Mutating a minibinder against a Thalassospira glyoxalase-family protein

The binder covered a largely hydrophobic patch of β-strands and neighboring loops on a glyoxalase/bleomycin resistance protein/dioxygenase superfamily protein from Thalassospira. All structures and binding effects described here were computed, and none was measured.

Target sequence: MKVTSAFPIIVTEKLSESRTFYEELGFVAVFAGDWYIHLVWPECMEVQIGLMQPDHPTQPPLFHGRTMGDGSIFGISVEDAKTAADELRAKGFEFALELRDEPWGQRHFTLLDPNGVRIDIASQDAEMSDEYAKDFLMPVEGIPA

Starting binder, 76 residues: MTQEEKFELAQEIFDKLMPYLKEDGIVPKEEAEKVLKEVKEELGDEEINKLIEEFIASGNYSFFSVIQFIVKIVSL

Backbone model:
Amino acid sequence: MKVTSAFPIIVTEKLSESRTFYEELGFVAVFAGDWYIHLVWPECMEVQIGLMQPDHPTQPPLFHGRTMGDGSIFGISVEDAKTAADELRAKGFEFALELRDEPWGQRHFTLLDPNGVRIDIASQDAEMSDEYAKDFLMPVEGIPA
Amino acid sequence: MTQEEKFELAQEIFDKLMPYLKEDGIVPKEEAEKVLKEVKEELGDEEINKLIEEFIASGNYSFFSVIQFIVKIVSL
């Protein structure tokens, strides 16, 4: 199997609100229709997310469910989570998890999208605790939580 | 083409193909090729025209193949 791309699709009745959230976050719509919108991050276009109305007749019944945000985390790695937090706070985003350092070396904060999807924005620039460092088998720089 | 022009083209191709999308999630080959060939003939962009030719040669016009083709256009 050769993988050429991967992206989540949020199946939502809140198509308009979801589009606004992700565009204000920094995504841009590649195209937008009345039942599907495809978003990319302009500086890294392999970062993609789809927004889709539920129950569209061109889609198989397996895809007709609605996204349940509880239990879903979309991780976005950034160079500096503090800078990202300051910028998004200035835009009026509310944080579901305030910016914090984790013992495994991650600095992150979390937003909720209109569907309850956790948008976790992280950088790997916090100091790792001595206790965590003893148990860590393989440090992998830059990987979000 | 400028990045803005590529995004405008992306929206145009999507808008022209999606009315033909069937309940099996596929744009029929005849309609897809007609749209893509018309777009290619109106463009003067060698790199984008090459992508269009490759897409036509693939013969795969599923909804998700169309999405990924269009993402390739805006990524050039």

The binder met the target mainly through helices 1 and 4. Each round mutated the running best, initially the starting design. Both chains began with an F7 and an F63, so target residues are always identified as such.

1. The mutations were F to L at position 7, K to S at 22 and V to N at 71. In helix 1, F7 had covered target V28, A29, V30 and M45. Loop residue K22 had grazed target T58, and V71 in helix 4 had met target Q48. Compared with the running best, predicted binding was worse. L7 kept only target V30, while N71 hydrogen-bonded to target H38 and Q48. Those bonds may not have repaid the cost of burying an amide.

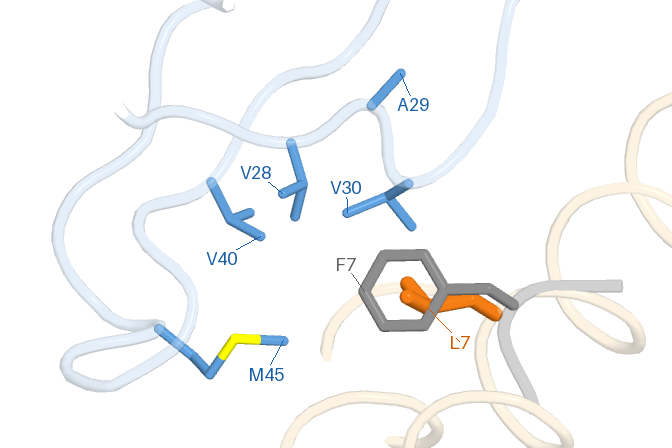
F to L at position 7 near target V28, V30 and M45, with the old side chain gray, the new orange and target residues blue. Only one of the repeated predictions is pictured each time, with dashes for its possible hydrogen bonds; only those that persist from model to model count as bonds in the text.

2. F to H at position 7 came with L to M at 21, a loop site that had rested on target W35 and T58. Much weaker binding was computed. The binder could not be placed reliably, though polar histidine plausibly suited the greasy patch under F7 poorly.

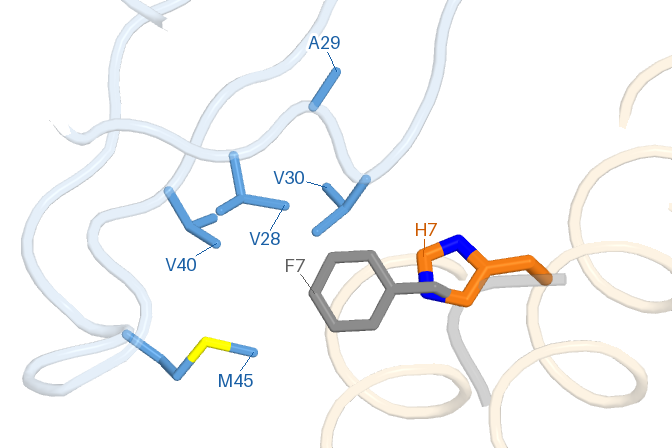
F to H at position 7, near target V28, V30 and M45.

3. E to K at position 23 accompanied I to V at 67. Loop residue E23 had skimmed target P57 and T58, and I67 in helix 4 had lain against target F31, Y36 and H38. The pair was predicted to make a far poorer binder. With no dependable pose, contacts could not explain why.

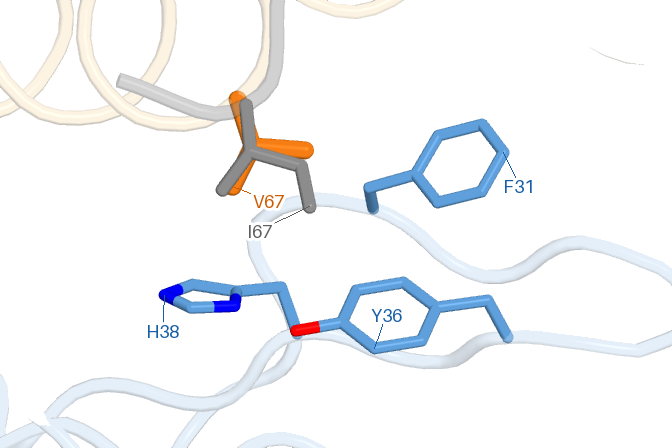
I to V at position 67, near target F31, Y36 and H38.

4. The mutations were V to P at position 27, Q to M at 68 and V to A at 74. V27 had lacked a stable contact, Q68 had hydrogen-bonded to target S5 and Q48, and V74 had touched target V30 and M45. Modelled binding was judged worse. M68 met target F7 and H38, A74 scarcely reached its partners, and binder Q11 lost its bond to the backbone of target A32. The missing hydrogen bonds may have mattered.

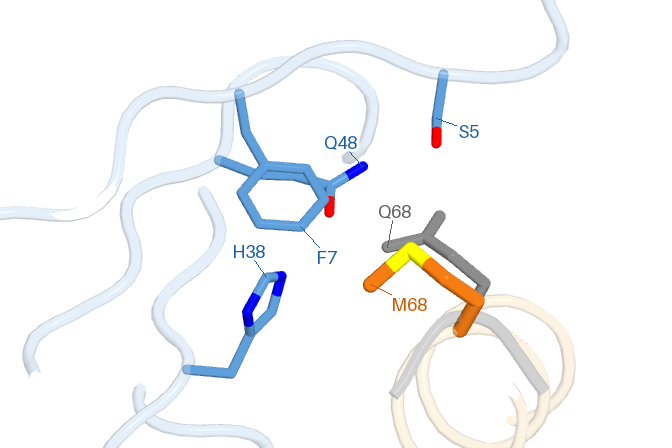
Q to M at position 68, near target S5, F7, H38 and Q48.

5. F to R at position 7 joined F to M at 63 and I to M at 67. Binder F63 in helix 4 had leaned on target W35 and Y36, and the other sites held their original contacts. The calculation gave weaker binding. R7 only brushed the hydrophobic strand, probably a poor home for a charge. M63 kept both partners, but M67 lost target H38.

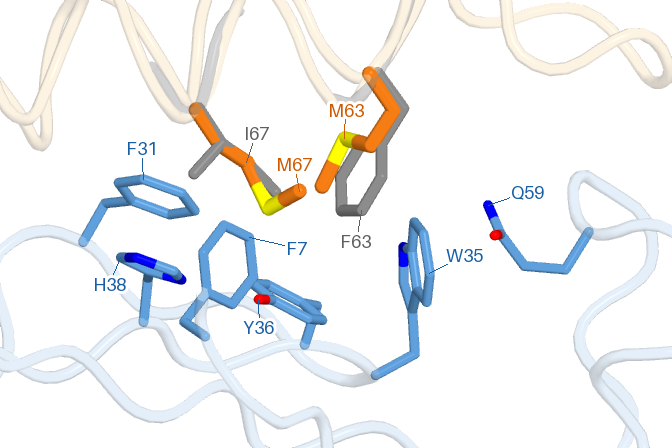
I to M at position 67 and F to M at 63, near target F31, W35, Y36 and H38.

6. F to Y at position 7 and F to H at 63 altered the rings that had met target V28 to V30 and target W35 and Y36, respectively. A far poorer binder was predicted, with no trustworthy placement. Both mutations added polar atoms to hydrophobic contacts, a possible cause.

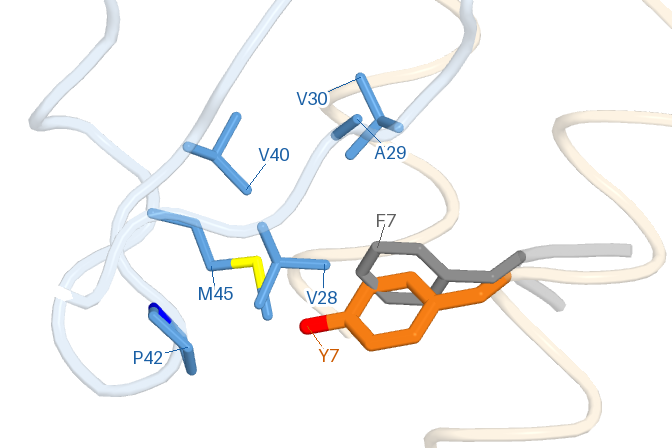
F to Y at position 7, near target V28, V30 and M45.

7. F to V at position 64 removed a helix 4 ring from target I9 and F63, while I to L at 67 reshaped the contact with target F31, Y36 and H38. Predicted binding was worse. V64 touched only target F7, and both L67 and binder I70 lost target F31. Valine was probably too short to replace the ring.

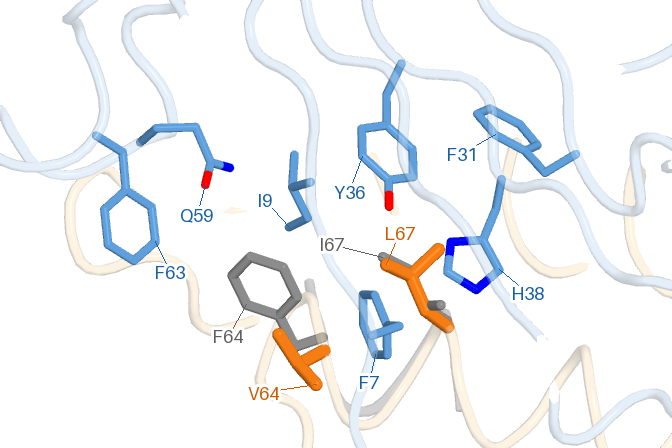
I to L at position 67 and F to V at 64, near target F7, I9, F31 and F63.

8. The mutations were D to F at position 15, V to W at 74 and S to I at 75. D15 had made no lasting contact, V74 had met target V30 and M45, and S75 had grazed that methionine. Computed binding was much weaker. No reliable pose emerged, although added bulk could have crowded the end of helix 4.

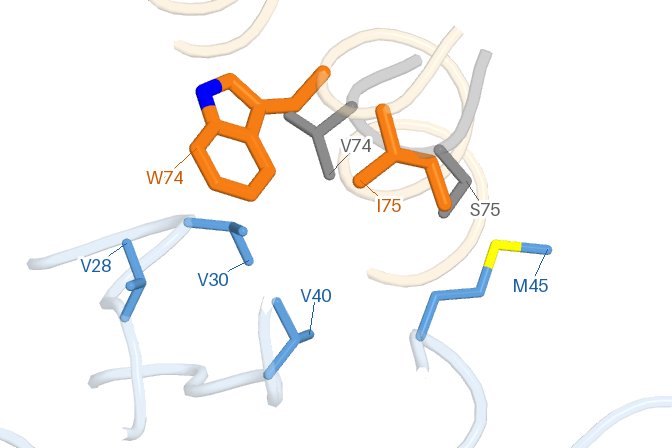
V to W at position 74 and S to I at 75, near target V30 and M45.

9. Q to I at position 11 came with E to N at 23 and S to I at 75. Q11 in helix 1 had touched target F31 and bonded to the backbone of target A32, whereas the others lay at the rim. The variant was predicted to be a far poorer binder. Its placement was uncertain, but isoleucine's side chain could not have supplied that hydrogen bond.

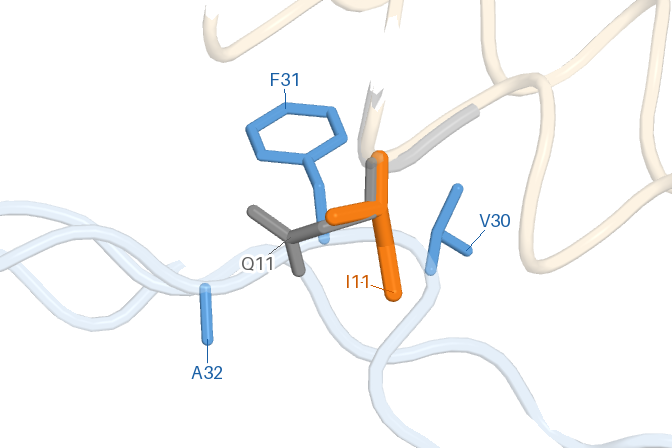
Q to I at position 11, laid onto the earlier design's pose, near target V30, F31 and A32.

10. The mutations were F to R at position 14, F to M at 63 and Q to N at 68. These sites had engaged target F31, target W35 and Y36, and target S5 and Q48, respectively. Modelled binding was judged worse. R14 bonded to the backbone of target A32 while binder Q11 lost its hold, and M63 added target F31. N68 made no stable contact, perhaps for lack of reach.

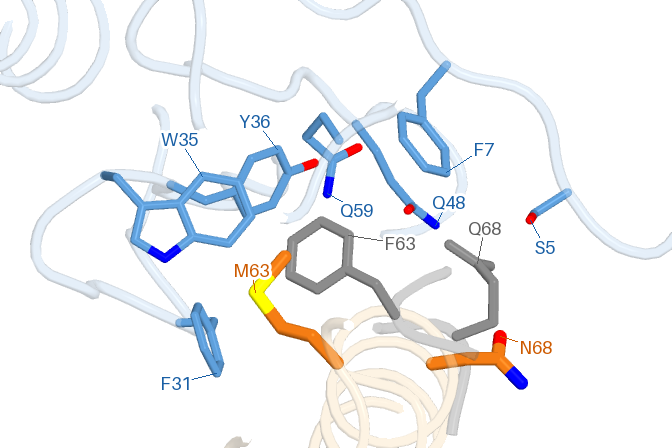
F to M at position 63 and Q to N at 68, near target S5, W35, Y36 and Q48.

11. F to L at position 7 was paired with I to V at 67, trimming side chains that had covered target V28 to V30 and M45, and target F31, Y36 and H38. Tighter binding was computed, and this became the running best. L7 touched target V28, and V67 kept target F31 and H38. Binder A10, F14 and F64 gained target V30, G33 and F7, respectively, suggesting that the helices had settled closer. Each mutation had lost in other company, so its effect apparently depended on its partners.

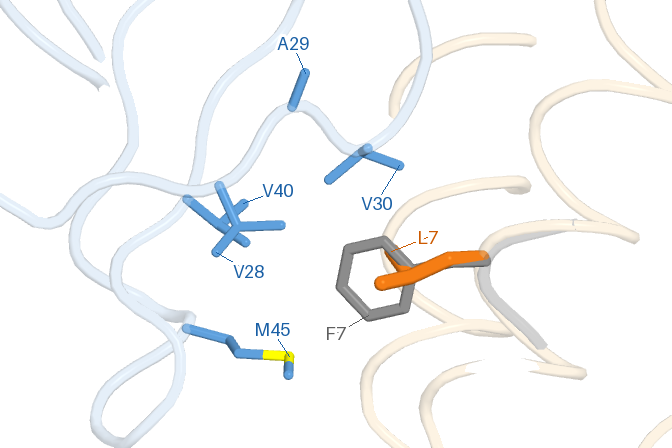
F to L at position 7, near target V28, V30 and M45.

12. The mutations were E to D at position 23, F to I at 63 and V to Q at 67. E23 had skimmed the target's loop, binder F63 had met target W35 and Y36, and V67 target F31 and H38. Against the new running best, a far poorer binder was predicted. D23 stayed peripheral, Q67 exchanged target H38 for Y36, and I63 merely grazed target W35 and Q59. Lost aromatic packing probably contributed.

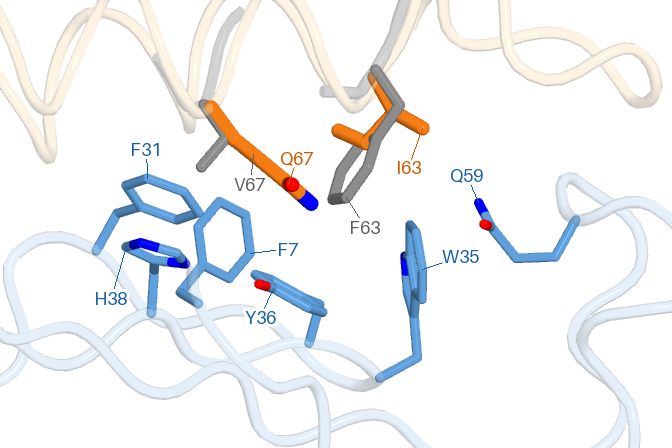
V to Q at position 67 and F to I at 63, near target F31, W35, Y36 and H38.

13. L to Q at position 21 and E to L at 23 changed the loop, where L21 had touched target W35 and T58 and E23 had brushed target P57 and T58. Predicted binding was worse. L23 gained nothing and Q21 lost the tryptophan, perhaps because an amide covered it less well.

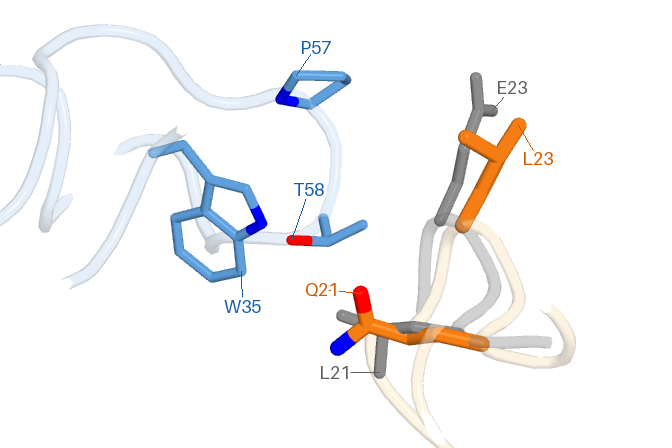
L to Q at position 21 and E to L at 23, near target W35, P57 and T58.

14. A to G at position 10 removed a methyl group from target V30, and F to H at 63 changed the ring against target W35 and Y36. Much weaker binding was computed. H63 kept both partners, but G10 hardly touched the target and binder L7 lost target V28. Glycine may have loosened helix 1, and histidine offered a less hydrophobic face.

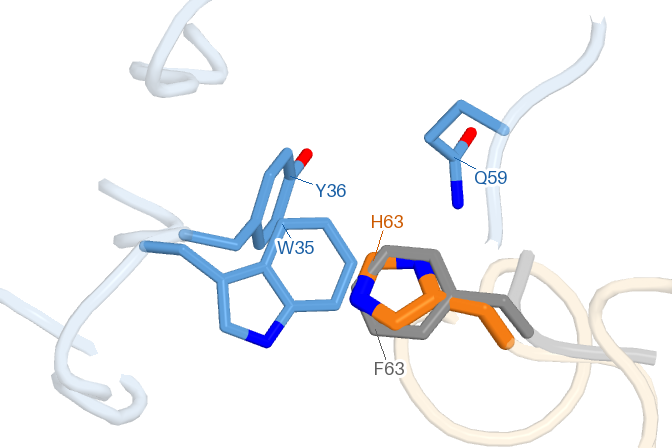
F to H at position 63, near target W35, Y36 and Q59.

15. Q to I at position 11, the site contacting target F31 and A32, came with D to H at 24, which had grazed target T58. The prediction was a far poorer binder, without a credible pose. The parallel with round 9 suggested that Q11 mattered, though neither round isolated it.

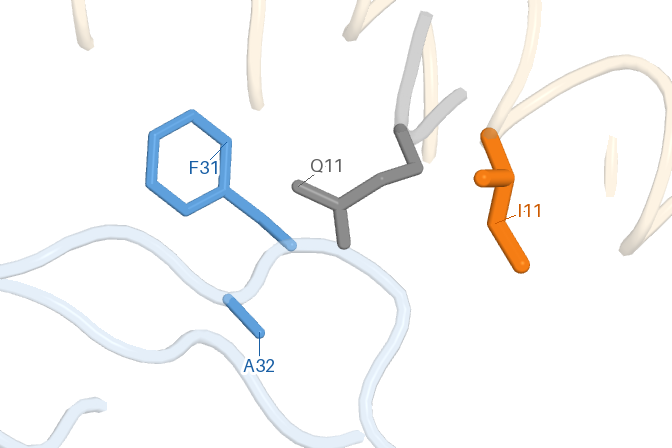
Q to I at position 11, near target F31 and A32.

16. The mutations were E to P at position 23, F to T at 64 and V to S at 74. E23 had been peripheral, F64 had met target F7, I9 and Y36, and V74 target V30 and M45. Modelled binding was judged far worse. P23 and S74 only brushed the target, and T64 held no stable contact, probably leaving a hydrophobic hollow unfilled.

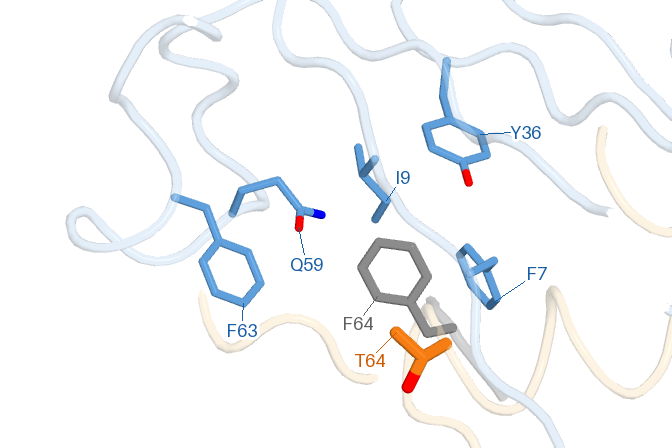
F to T at position 64, near target F7, I9 and Y36.

17. F to W at position 64 joined I to L at 70 and V to A at 74. F64 had touched target F7, I9 and Y36, I70 target F31, and V74 target V30 and M45. Computed binding was tighter, and all three mutations entered the running best. W64 spanned target I9, Y36, M52, Q59 and F63 and hydrogen-bonded to target Q59. L70 kept target F31, A74 kept target V30, and binder Q3 gained target M45 and a bond to the backbone of target P42. The larger ring plausibly filled the hollow better, but it was not tested alone.

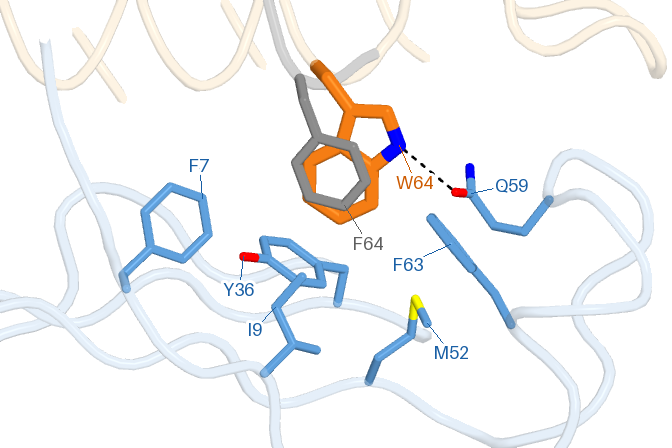
F to W at position 64, near target I9, Y36, M52, Q59 and F63.

18. The mutations were A to S at position 10, F to M at 14 and V to T at 67. A10 had touched target V30, F14 target F31 and G33, and V67 target F31 and H38. Predicted binding was essentially unchanged, and the running best stood. These contacts survived except that with target G33, suggesting that small hydroxyl-bearing residues and methionine fitted much the same spaces.

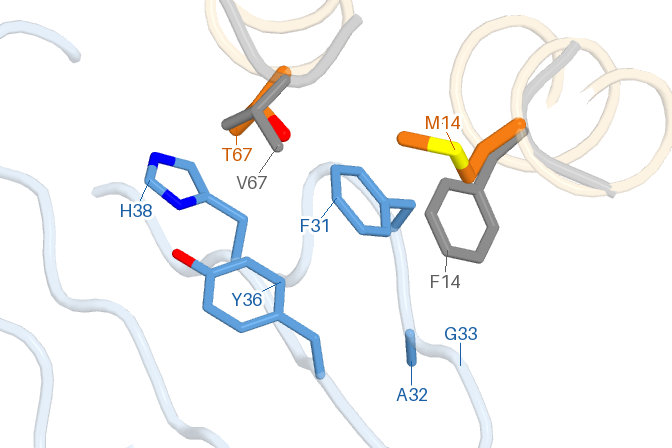
V to T at position 67 and F to M at 14, near target F31, G33 and H38.

19. G to I at position 25, a loop site grazing target T58, accompanied F to Y at 63, against target W35 and Y36. Modelled binding was judged far worse. I25 rested on target T58 and Y63 kept its partners, but binder L21 lost target T58, and W64 lost target M52 and its bond to target Q59. Either added group may have displaced the tryptophan.

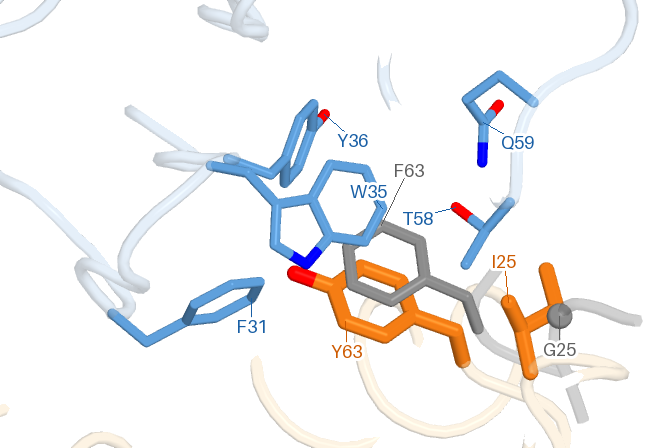
F to Y at position 63 and G to I at 25, near target W35, Y36 and T58.

The best design came from round 17 and carried L7, W64, V67, L70 and A74. It was predicted to bind far better than the start, with a confidently modelled interface.

Final sequence: MTQEEKLELAQEIFDKLMPYLKEDGIVPKEEAEKVLKEVKEELGDEEINKLIEEFIASGNYSFWSVVQFLVKIASL

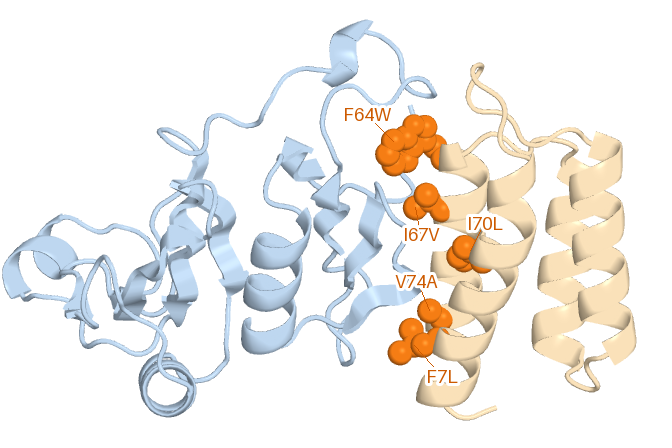
The final complex, with the target pale blue, the binder pale orange and side chains that differ from the start as orange spheres.

The predictions favored two largely hydrophobic helices with a few well-placed hydrogen bonds, although no mutation was tested alone. On helix 4, they favored tryptophan at binder position 64, reaching target I9, M52 and Q59, and phenylalanine at 63, against target W35 and Y36. Compact side chains suited 67 and 74, with leucine at 70 on target F31. On helix 1, they favored leucine at 7 in company with V67, a small residue at 10, a hydrophobic one at 14, and glutamines at 3 and 11 to bond with the target backbone. They disfavored variants with polar or charged residues at 7, glycine at 10, isoleucine at 11, any tested replacement at 63, small residues at 64, or added bulk at 74 and 75.